# Mutating a nanobody against a bacterial dehydratase

The target is a putative bacterial pterin-4-alpha-carbinolamine dehydratase: MQLTEEQINELLRGHPDWARNGDGIERTFEFGSFVAAFGFMSSVALISENLFHHPEWRNVYGTVQIRITDHDAGGISTNDLAWIERVDALL

The starting nanobody, numbered sequentially along its chain: QVQLVESGGGLVRTGGSLRLSCAASGSTSNILVMKWYRQAPGLQREWIATIYRSGRIKYASSVEGRFTGSRENEETVYLYLNNLEPEDTAVYYCEVFDEKTLEYYWGQGTQVTVSS

Backbone model:
């Protein structure tokens, strides 16, 4: 279910490392090595497959840029919230 | 099913301190994160802090430096409220996210009242 603007604002207040950009929510992660970055991405891939909700992402060495949105809902949804909760808990 | 019980609220004077606790029971093996919120009369719930399984804690800017969270174990967290002000008067709730069911659970809350 798509979130309202107020719900999105409350989500972001509860997840200060994530930021809205258009119809998605984004975060950049920095790791000290490619191996650490890839290990994190592998964990995110498992979470994503478990929820059947997958991010757009880019990795260069220790940097991982992630964007999550719900294309079926046409924006930020409760599926994105569940996904963000699982990913933030990895750290 | 997860049940949550908040406790430790009460009446304190401005500048006082309280320790709140949140205890989860039931099917708790899949609790991923525990959060603190508060709700003052007539206002929307306000996020206060998130306590991750790793022990990492994040705070809302409105309470940073005054409130300190901690996690005793996977089912129990605390929130230490210091230098309390009348605007901190609210019912304080904890929330858990169950990573298996993907559901949120809330407690009934504990009242904190700060008098001048």
């Amino acid at each position: 279910m798509q979130l309202t603007e107020e719900q999105i604002n409350e989500l972001l207040r509860g997840h200060p490392d994530w930021a809205r950009n258009g119809d998605g929510i984004e975060r950049t992660f920095e790791f000290g090595s490619f191996v650490a970055a890839f290990g994190f991405m592998s964990s995110v891939a498992l979470i994503s497959e478990n929820l059947f909700h997958h991010p757009e992402w880019r990795n260069v060495y220790g940097t991982v840029q992630i964007r999550i949105t719900d294309h079926d809902a046409g924006g930020i949804s409760t599926n994105d919230l569940a996904w963000i909760e699982r990913v933030d808990a990895l750290l | 099913q997860v049940q949550l019980v908040e406790s430790g609220g009460g009446l304190v004077r401005t500048g006082g301190s309280l320790r709140l606790s949140c205890a989860a029971s039931g099917s708790t093996s899949n609790i991923l994160v525990m959060k603190w919120y508060r709700q003052a009369p007539g206002l929307q719930r306000e996020w206060i802090a998130t306590i991750y399984r790793s022990g990492r804690i994040k705070y809302a800017s409105s309470v940073e430096g005054r409130f300190t969270g901690s996690r005793e174990n996977e089912e129990t967290v605390y929130l230490y409220l210091n230098n309390l002000e009348p605007e901190d008067t609210a019912v304080y709730y904890c929330e858990v996210f169950d990573e298996k069911t993907l559901e949120y659970y809330w407690g009934q809350g504990t009242q904190v009242t700060v008098s001048s």

All structures and binding effects here are computed predictions that only experiments could confirm.

Trial 1. K58F, F97Y and L102W were made together. The nanobody's Lys58, in CDR2, had formed a salt bridge with target Asp17 while lying near the like-charged Arg27. In CDR3, Phe97 had rested against target Ala82 and Glu85, and Leu102 against Leu51. The trio was predicted to impair binding severely and gave no reliable pose. Losing the salt bridge or crowding the target with larger rings could each have contributed.

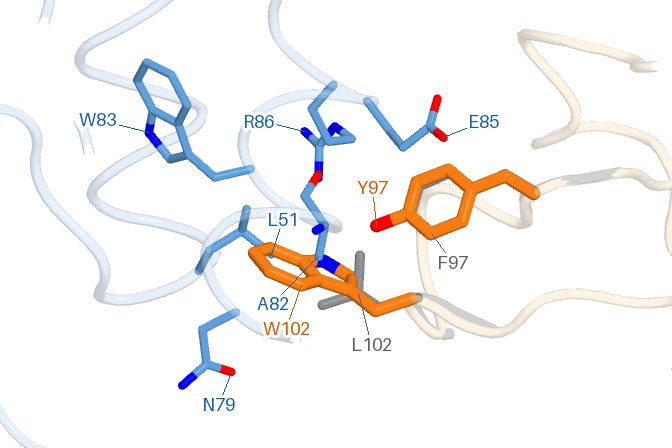
F97Y and L102W overlaid on the earlier pose near target Leu51, Ala82 and Glu85, with old side chains gray, new ones orange and target residues blue. These views use one predicted model apiece and draw its polar contacts as dashes; only those that persist from model to model count as bonds in the text.

Trial 2. L32I, Y52N and E99Y altered all three CDRs of the starting design. Leu32 had contacted target Arg86 and Ala89, Tyr52 had lain against Asp88, and Glu99 had formed a salt bridge with Arg86. Predicted binding was greatly impaired, and the complex could not be modelled with confidence. An aromatic contact and a charge pair were removed at once, so their effects could not be separated.

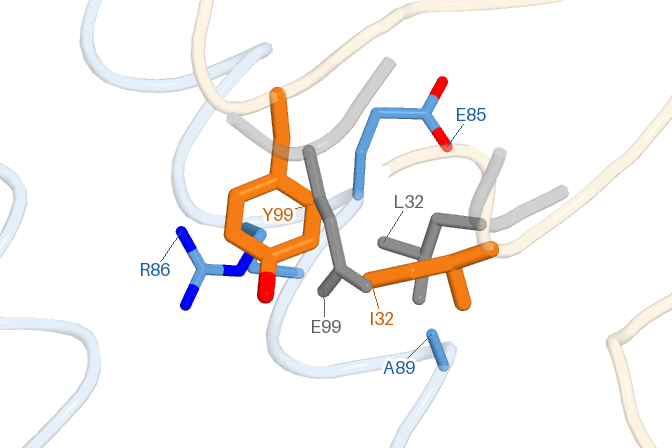
L32I and E99Y overlaid on the earlier pose near target Arg86 and Ala89.

Trial 3. This trial combined T50V, L102M and Y104H. Thr50 in CDR2 had only grazed target Gly14, and Leu102 had touched Leu51. Tyr104 in CDR3 had leaned on target Leu81 and Glu85, also hydrogen bonding to the latter. The set was predicted to impair binding sharply, leaving the pose uncertain. Histidine may be too short to do tyrosine's job, though the other two mutations could share the blame.

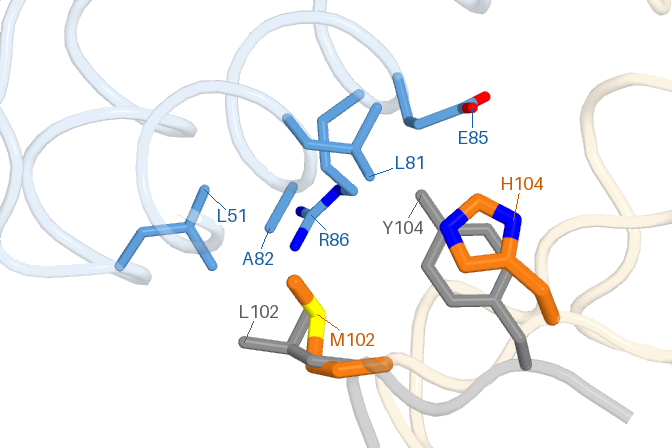
Y104H and L102M with target Leu51, Leu81 and Glu85.

Trial 4. L32F, Y52H and R56K came next. Leu32 had met target Arg86 and Ala89, Tyr52 had met Asp88, and Arg56 in CDR2 had brushed Leu91. Binding was predicted to be much impaired, with no dependable placement of the nanobody. The three changes could not be untangled, and the starting design remained the current lead.

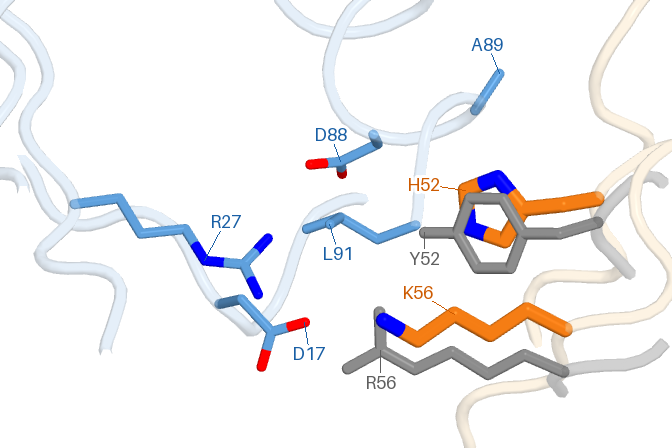
R56K and Y52H with target Asp88 and Leu91.

Trial 5. K100Y replaced a CDR3 lysine that had no consistent contact with the target. It was predicted to improve binding, and the variant became the current lead. Tyr100 made no lasting contact either, so its contacts did not explain the gain. An indirect effect on the loop's shape or charge is possible.

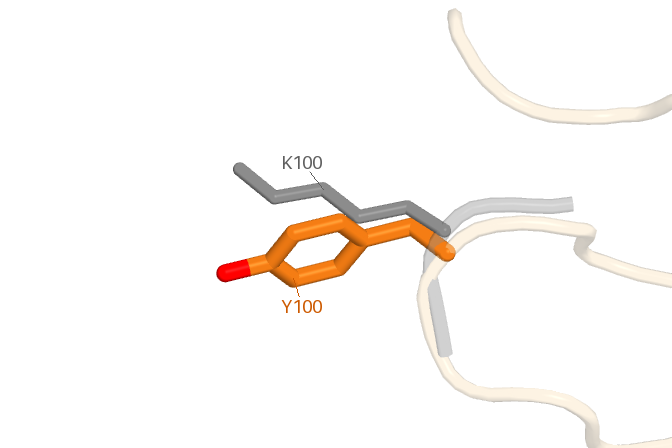
K100Y, with the old binder overlaid on the new pose and no target residue close enough to draw.

Trial 6. L32K put a positive charge in CDR1, where leucine had touched target Arg86 and Ala89. The mutation was predicted to impair binding heavily, and no trustworthy pose emerged. In this setting, lysine may have been repelled by Arg86.

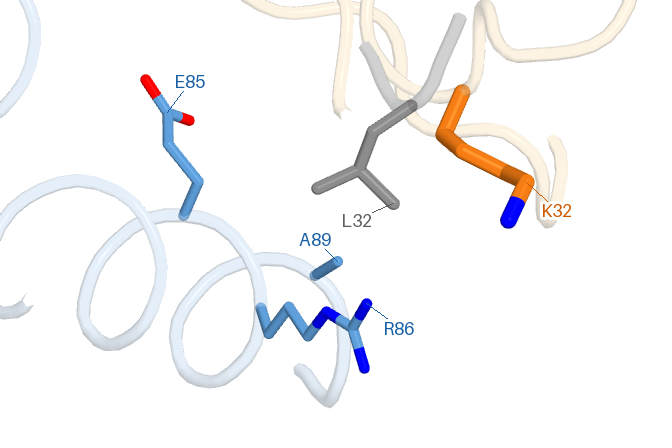
L32K overlaid on the earlier pose near target Arg86 and Ala89.

Trial 7. E99L swapped the CDR3 glutamate that paired with target Arg86 for a nonpolar side chain. A large impairment of binding was predicted, with the nanobody's position unresolved. The likely cost was leaving Arg86 without its acidic partner.

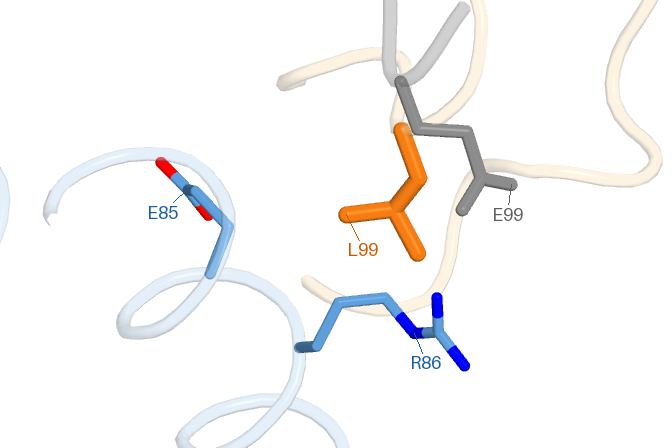
E99L with target Glu85 and Arg86.

Trial 8. R53W placed a bulky ring in CDR2, where arginine had made no stable contact with the target. This was predicted to impair binding badly and yielded no credible pose. No lost contact accounted for it, although tryptophan may have fitted poorly in the current lead's arrangement.

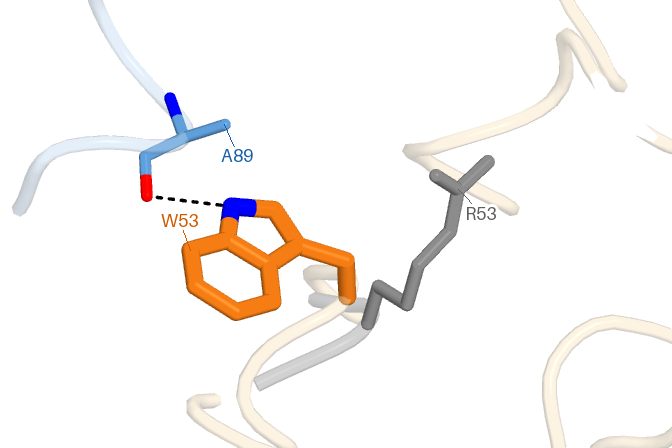
R53W with target Ala89.

Trial 9. R56S shortened a CDR2 arginine that, in the current lead, lay against target Leu91 and hydrogen bonded to its backbone. Predicted binding was strongly impaired, and the pose became unreliable. Serine was probably too short to reach this last residue of the target chain.

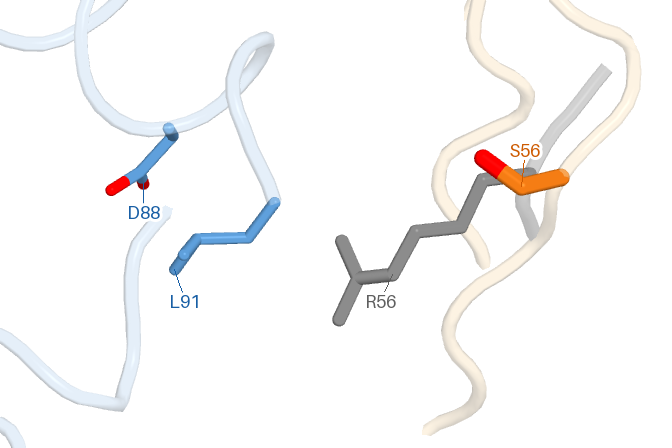
R56S overlaid on the earlier pose near target Asp88 and Leu91.

Trial 10. L32K, E99L and L102E were applied together. Leu32 had contacted target Arg86 and Ala89, Glu99 had held the salt bridge to Arg86, and Leu102 by now only skimmed Ala82. The combination was predicted to improve binding, and all three mutations joined K100Y in the current lead. Glu102 took over the salt bridge to target Arg86. Leu99 nestled against Arg86 and Ala89, its backbone hydrogen bonding to Arg86, while Lys32 touched Ala89. Since L32K and E99L had each fared badly alone, a plausible reading is that relocating the acid kept Arg86 paired and freed position 99 for nonpolar contact. L102E was never tested alone, however, and the wider interface shifted too. Nanobody Val33 gained contact with target Ala89, Lys35 bonded to the Gly14 backbone, and Tyr52 traded Ala89 for Leu91. Hydrogen bonds from nanobody Gln44 to target Arg13 and from Arg56 to Leu91 disappeared.

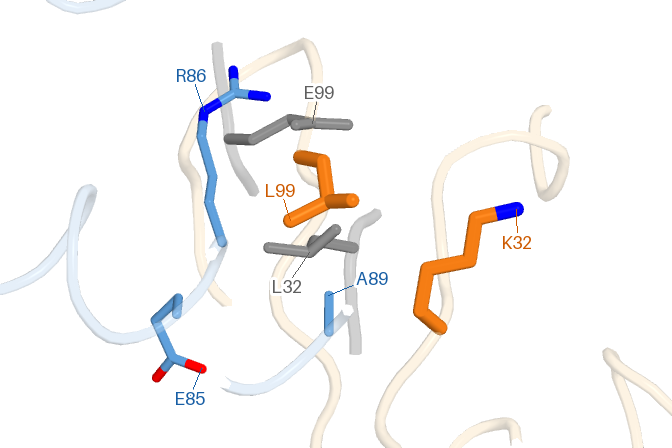
E99L and L32K with target Glu85, Arg86 and Ala89.

Trial 11. Y104F removed the hydroxyl from the tyrosine that touched target Leu81 and Glu85 and hydrogen bonded to Glu85. The change was predicted to impair binding. Phe104 kept both packing contacts but lost the hydrogen bond, suggesting that the hydroxyl mattered in its own right.

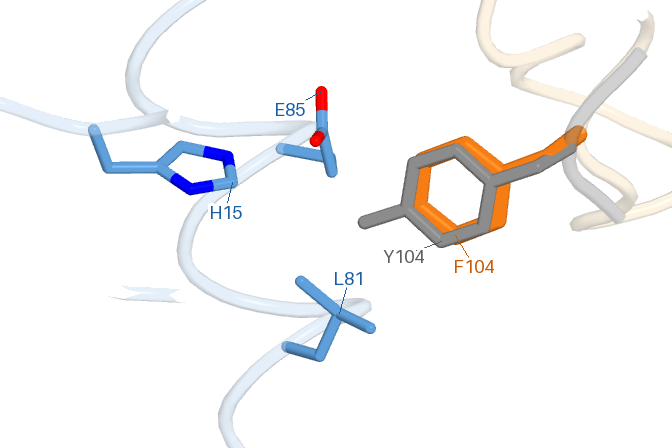
Y104F with target His15, Leu81 and Glu85.

Trial 12. F97K, L99Y and Y104N all fell in CDR3. Phe97 had rested on target Glu85, Leu99 had engaged Arg86 and Ala89, and Tyr104 had contacted Leu81 and bonded to Glu85. Together they were predicted to impair binding drastically, and no convincing complex formed in the model. Removing two rings from the target's helix while enlarging residue 99 may have spoiled the loop's fit.

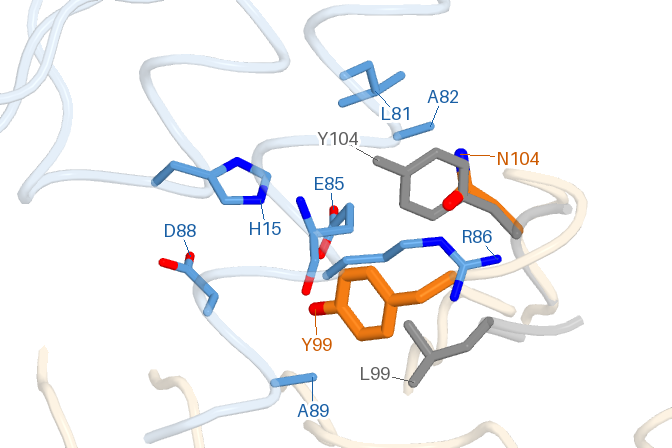
L99Y and Y104N overlaid on the earlier pose near target Leu81, Glu85, Arg86 and Ala89.

Trial 13. S54I replaced a CDR2 serine that hydrogen bonded to the backbone of target Leu91. The prediction was for impaired binding. Ile54 lost the bond and made only glancing contact with Leu91, although nanobody Arg53 gained a bond to the backbone of target Ala89. A branched, nonpolar side chain may have kept the loop from approaching the target's chain end closely.

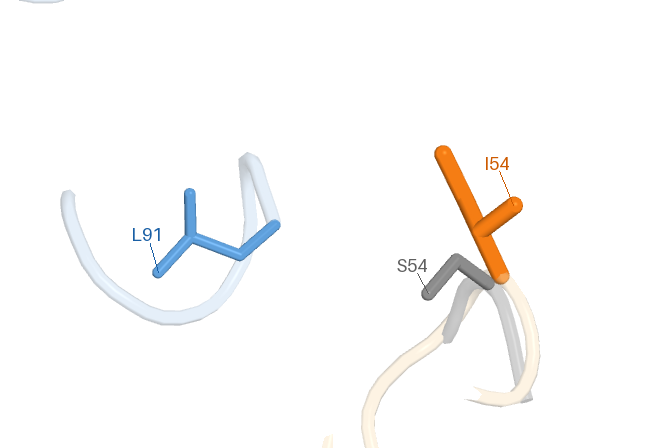
S54I with target Leu91.

Trial 14. F97W enlarged the CDR3 ring lying against target Glu85. Predicted binding was essentially unchanged, so the current lead kept Phe97. Trp97 reached target Ala82 and Arg86 as well as Glu85. The site apparently had room for a larger ring without rewarding it.

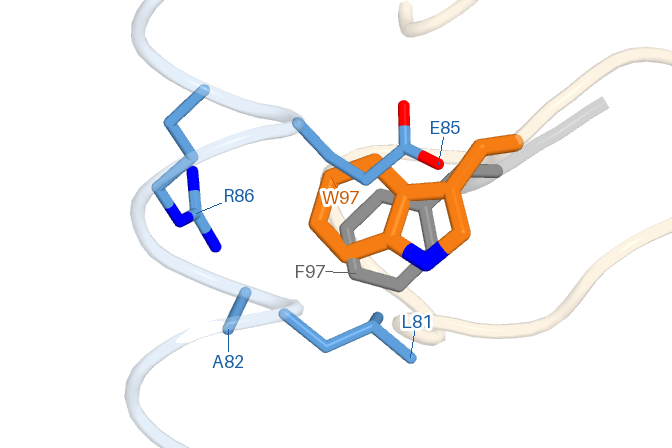
F97W with target Ala82, Glu85 and Arg86.

Trial 15. R53W was tried on the current lead, in which Arg53 lightly touched target Ala89, Leu90 and Leu91. It was predicted to improve binding and was carried forward. The backbone of Trp53 hydrogen bonded to that of target Leu91, and nanobody Val33 gained contact with Asp88. Because the new bond did not involve the ring, tryptophan may have helped by positioning the loop. The contrast with trial 8 suggests that this depended on the interface as rearranged in trial 10.

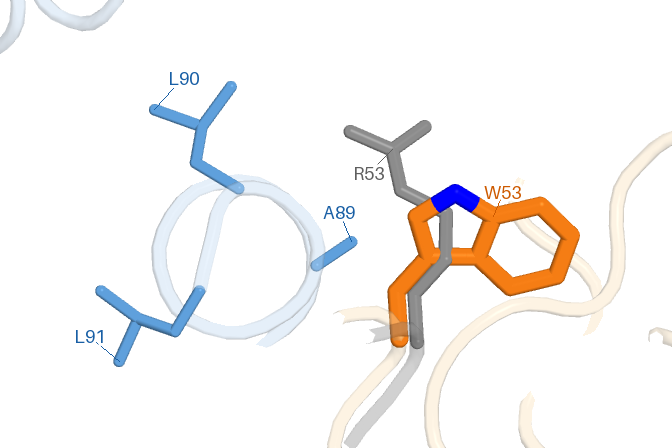
R53W with target Ala89, Leu90 and Leu91.

Trial 16. K32R exchanged one positive side chain for another where CDR1 touched target Ala89. Binding was predicted to stay about the same, and Lys32 was retained. Arg32 made the same contact, so its larger charged group seemed to add nothing.

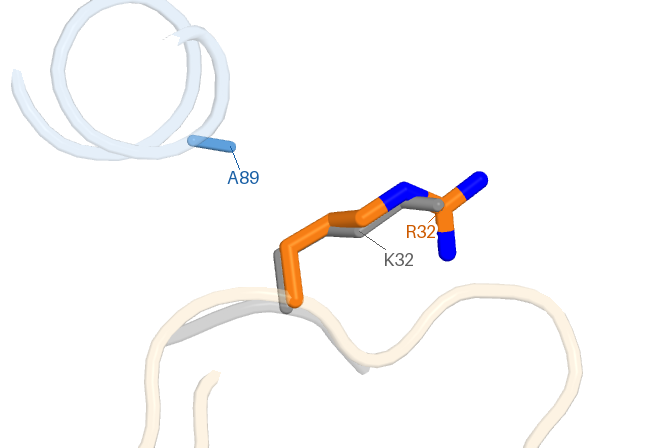
K32R with target Ala89.

The best design overall came from trial 15 and carried L32K, R53W, E99L, K100Y and L102E. It was predicted to bind far better than the starting nanobody, with moderate confidence in the modelled interface.

Its sequence: QVQLVESGGGLVRTGGSLRLSCAASGSTSNIKVMKWYRQAPGLQREWIATIYWSGRIKYASSVEGRFTGSRENEETVYLYLNNLEPEDTAVYYCEVFDLYTEEYYWGQGTQVTVSS

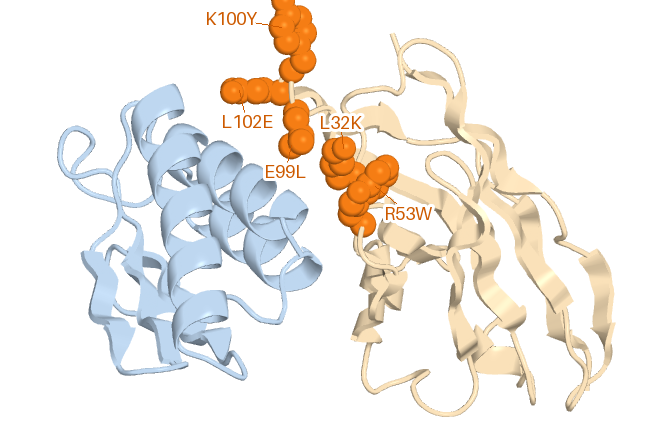
The final complex, with the target pale blue, the nanobody pale orange and the mutated side chains as orange spheres.

The predictions favor a binder that covers the target's last helix, from Leu81 to Ala89, and hydrogen bonds to the backbone of Leu91. On the nanobody, that means tyrosine with its hydroxyl at 104 and either phenylalanine or tryptophan at 97, both against target Glu85. Leucine suits 99 and lysine or arginine suits 32 in a design that also carries Glu102, although the Glu102 salt bridge to target Arg86 was not among the final model's contacts. Near target Leu91, the predictions favor a small serine at 54 and, in the rearranged interface, tryptophan at 53. Tyrosine is favored at 100 despite making no steady contact.

Other final contacts were never tested singly: nanobody Val33 and Tyr52 against target Asp88, Lys35 and Trp47 along the Gly14 to Pro16 stretch, and Lys58 paired with Asp17. The predictions argue against dropping the Tyr104 hydroxyl, putting isoleucine at 54, or shortening Arg56 while it bonds to target Leu91. They also warn against moving mutations between backgrounds, since L32K, E99L and R53W each impaired predicted binding when first tried alone, yet all ended up in the best design.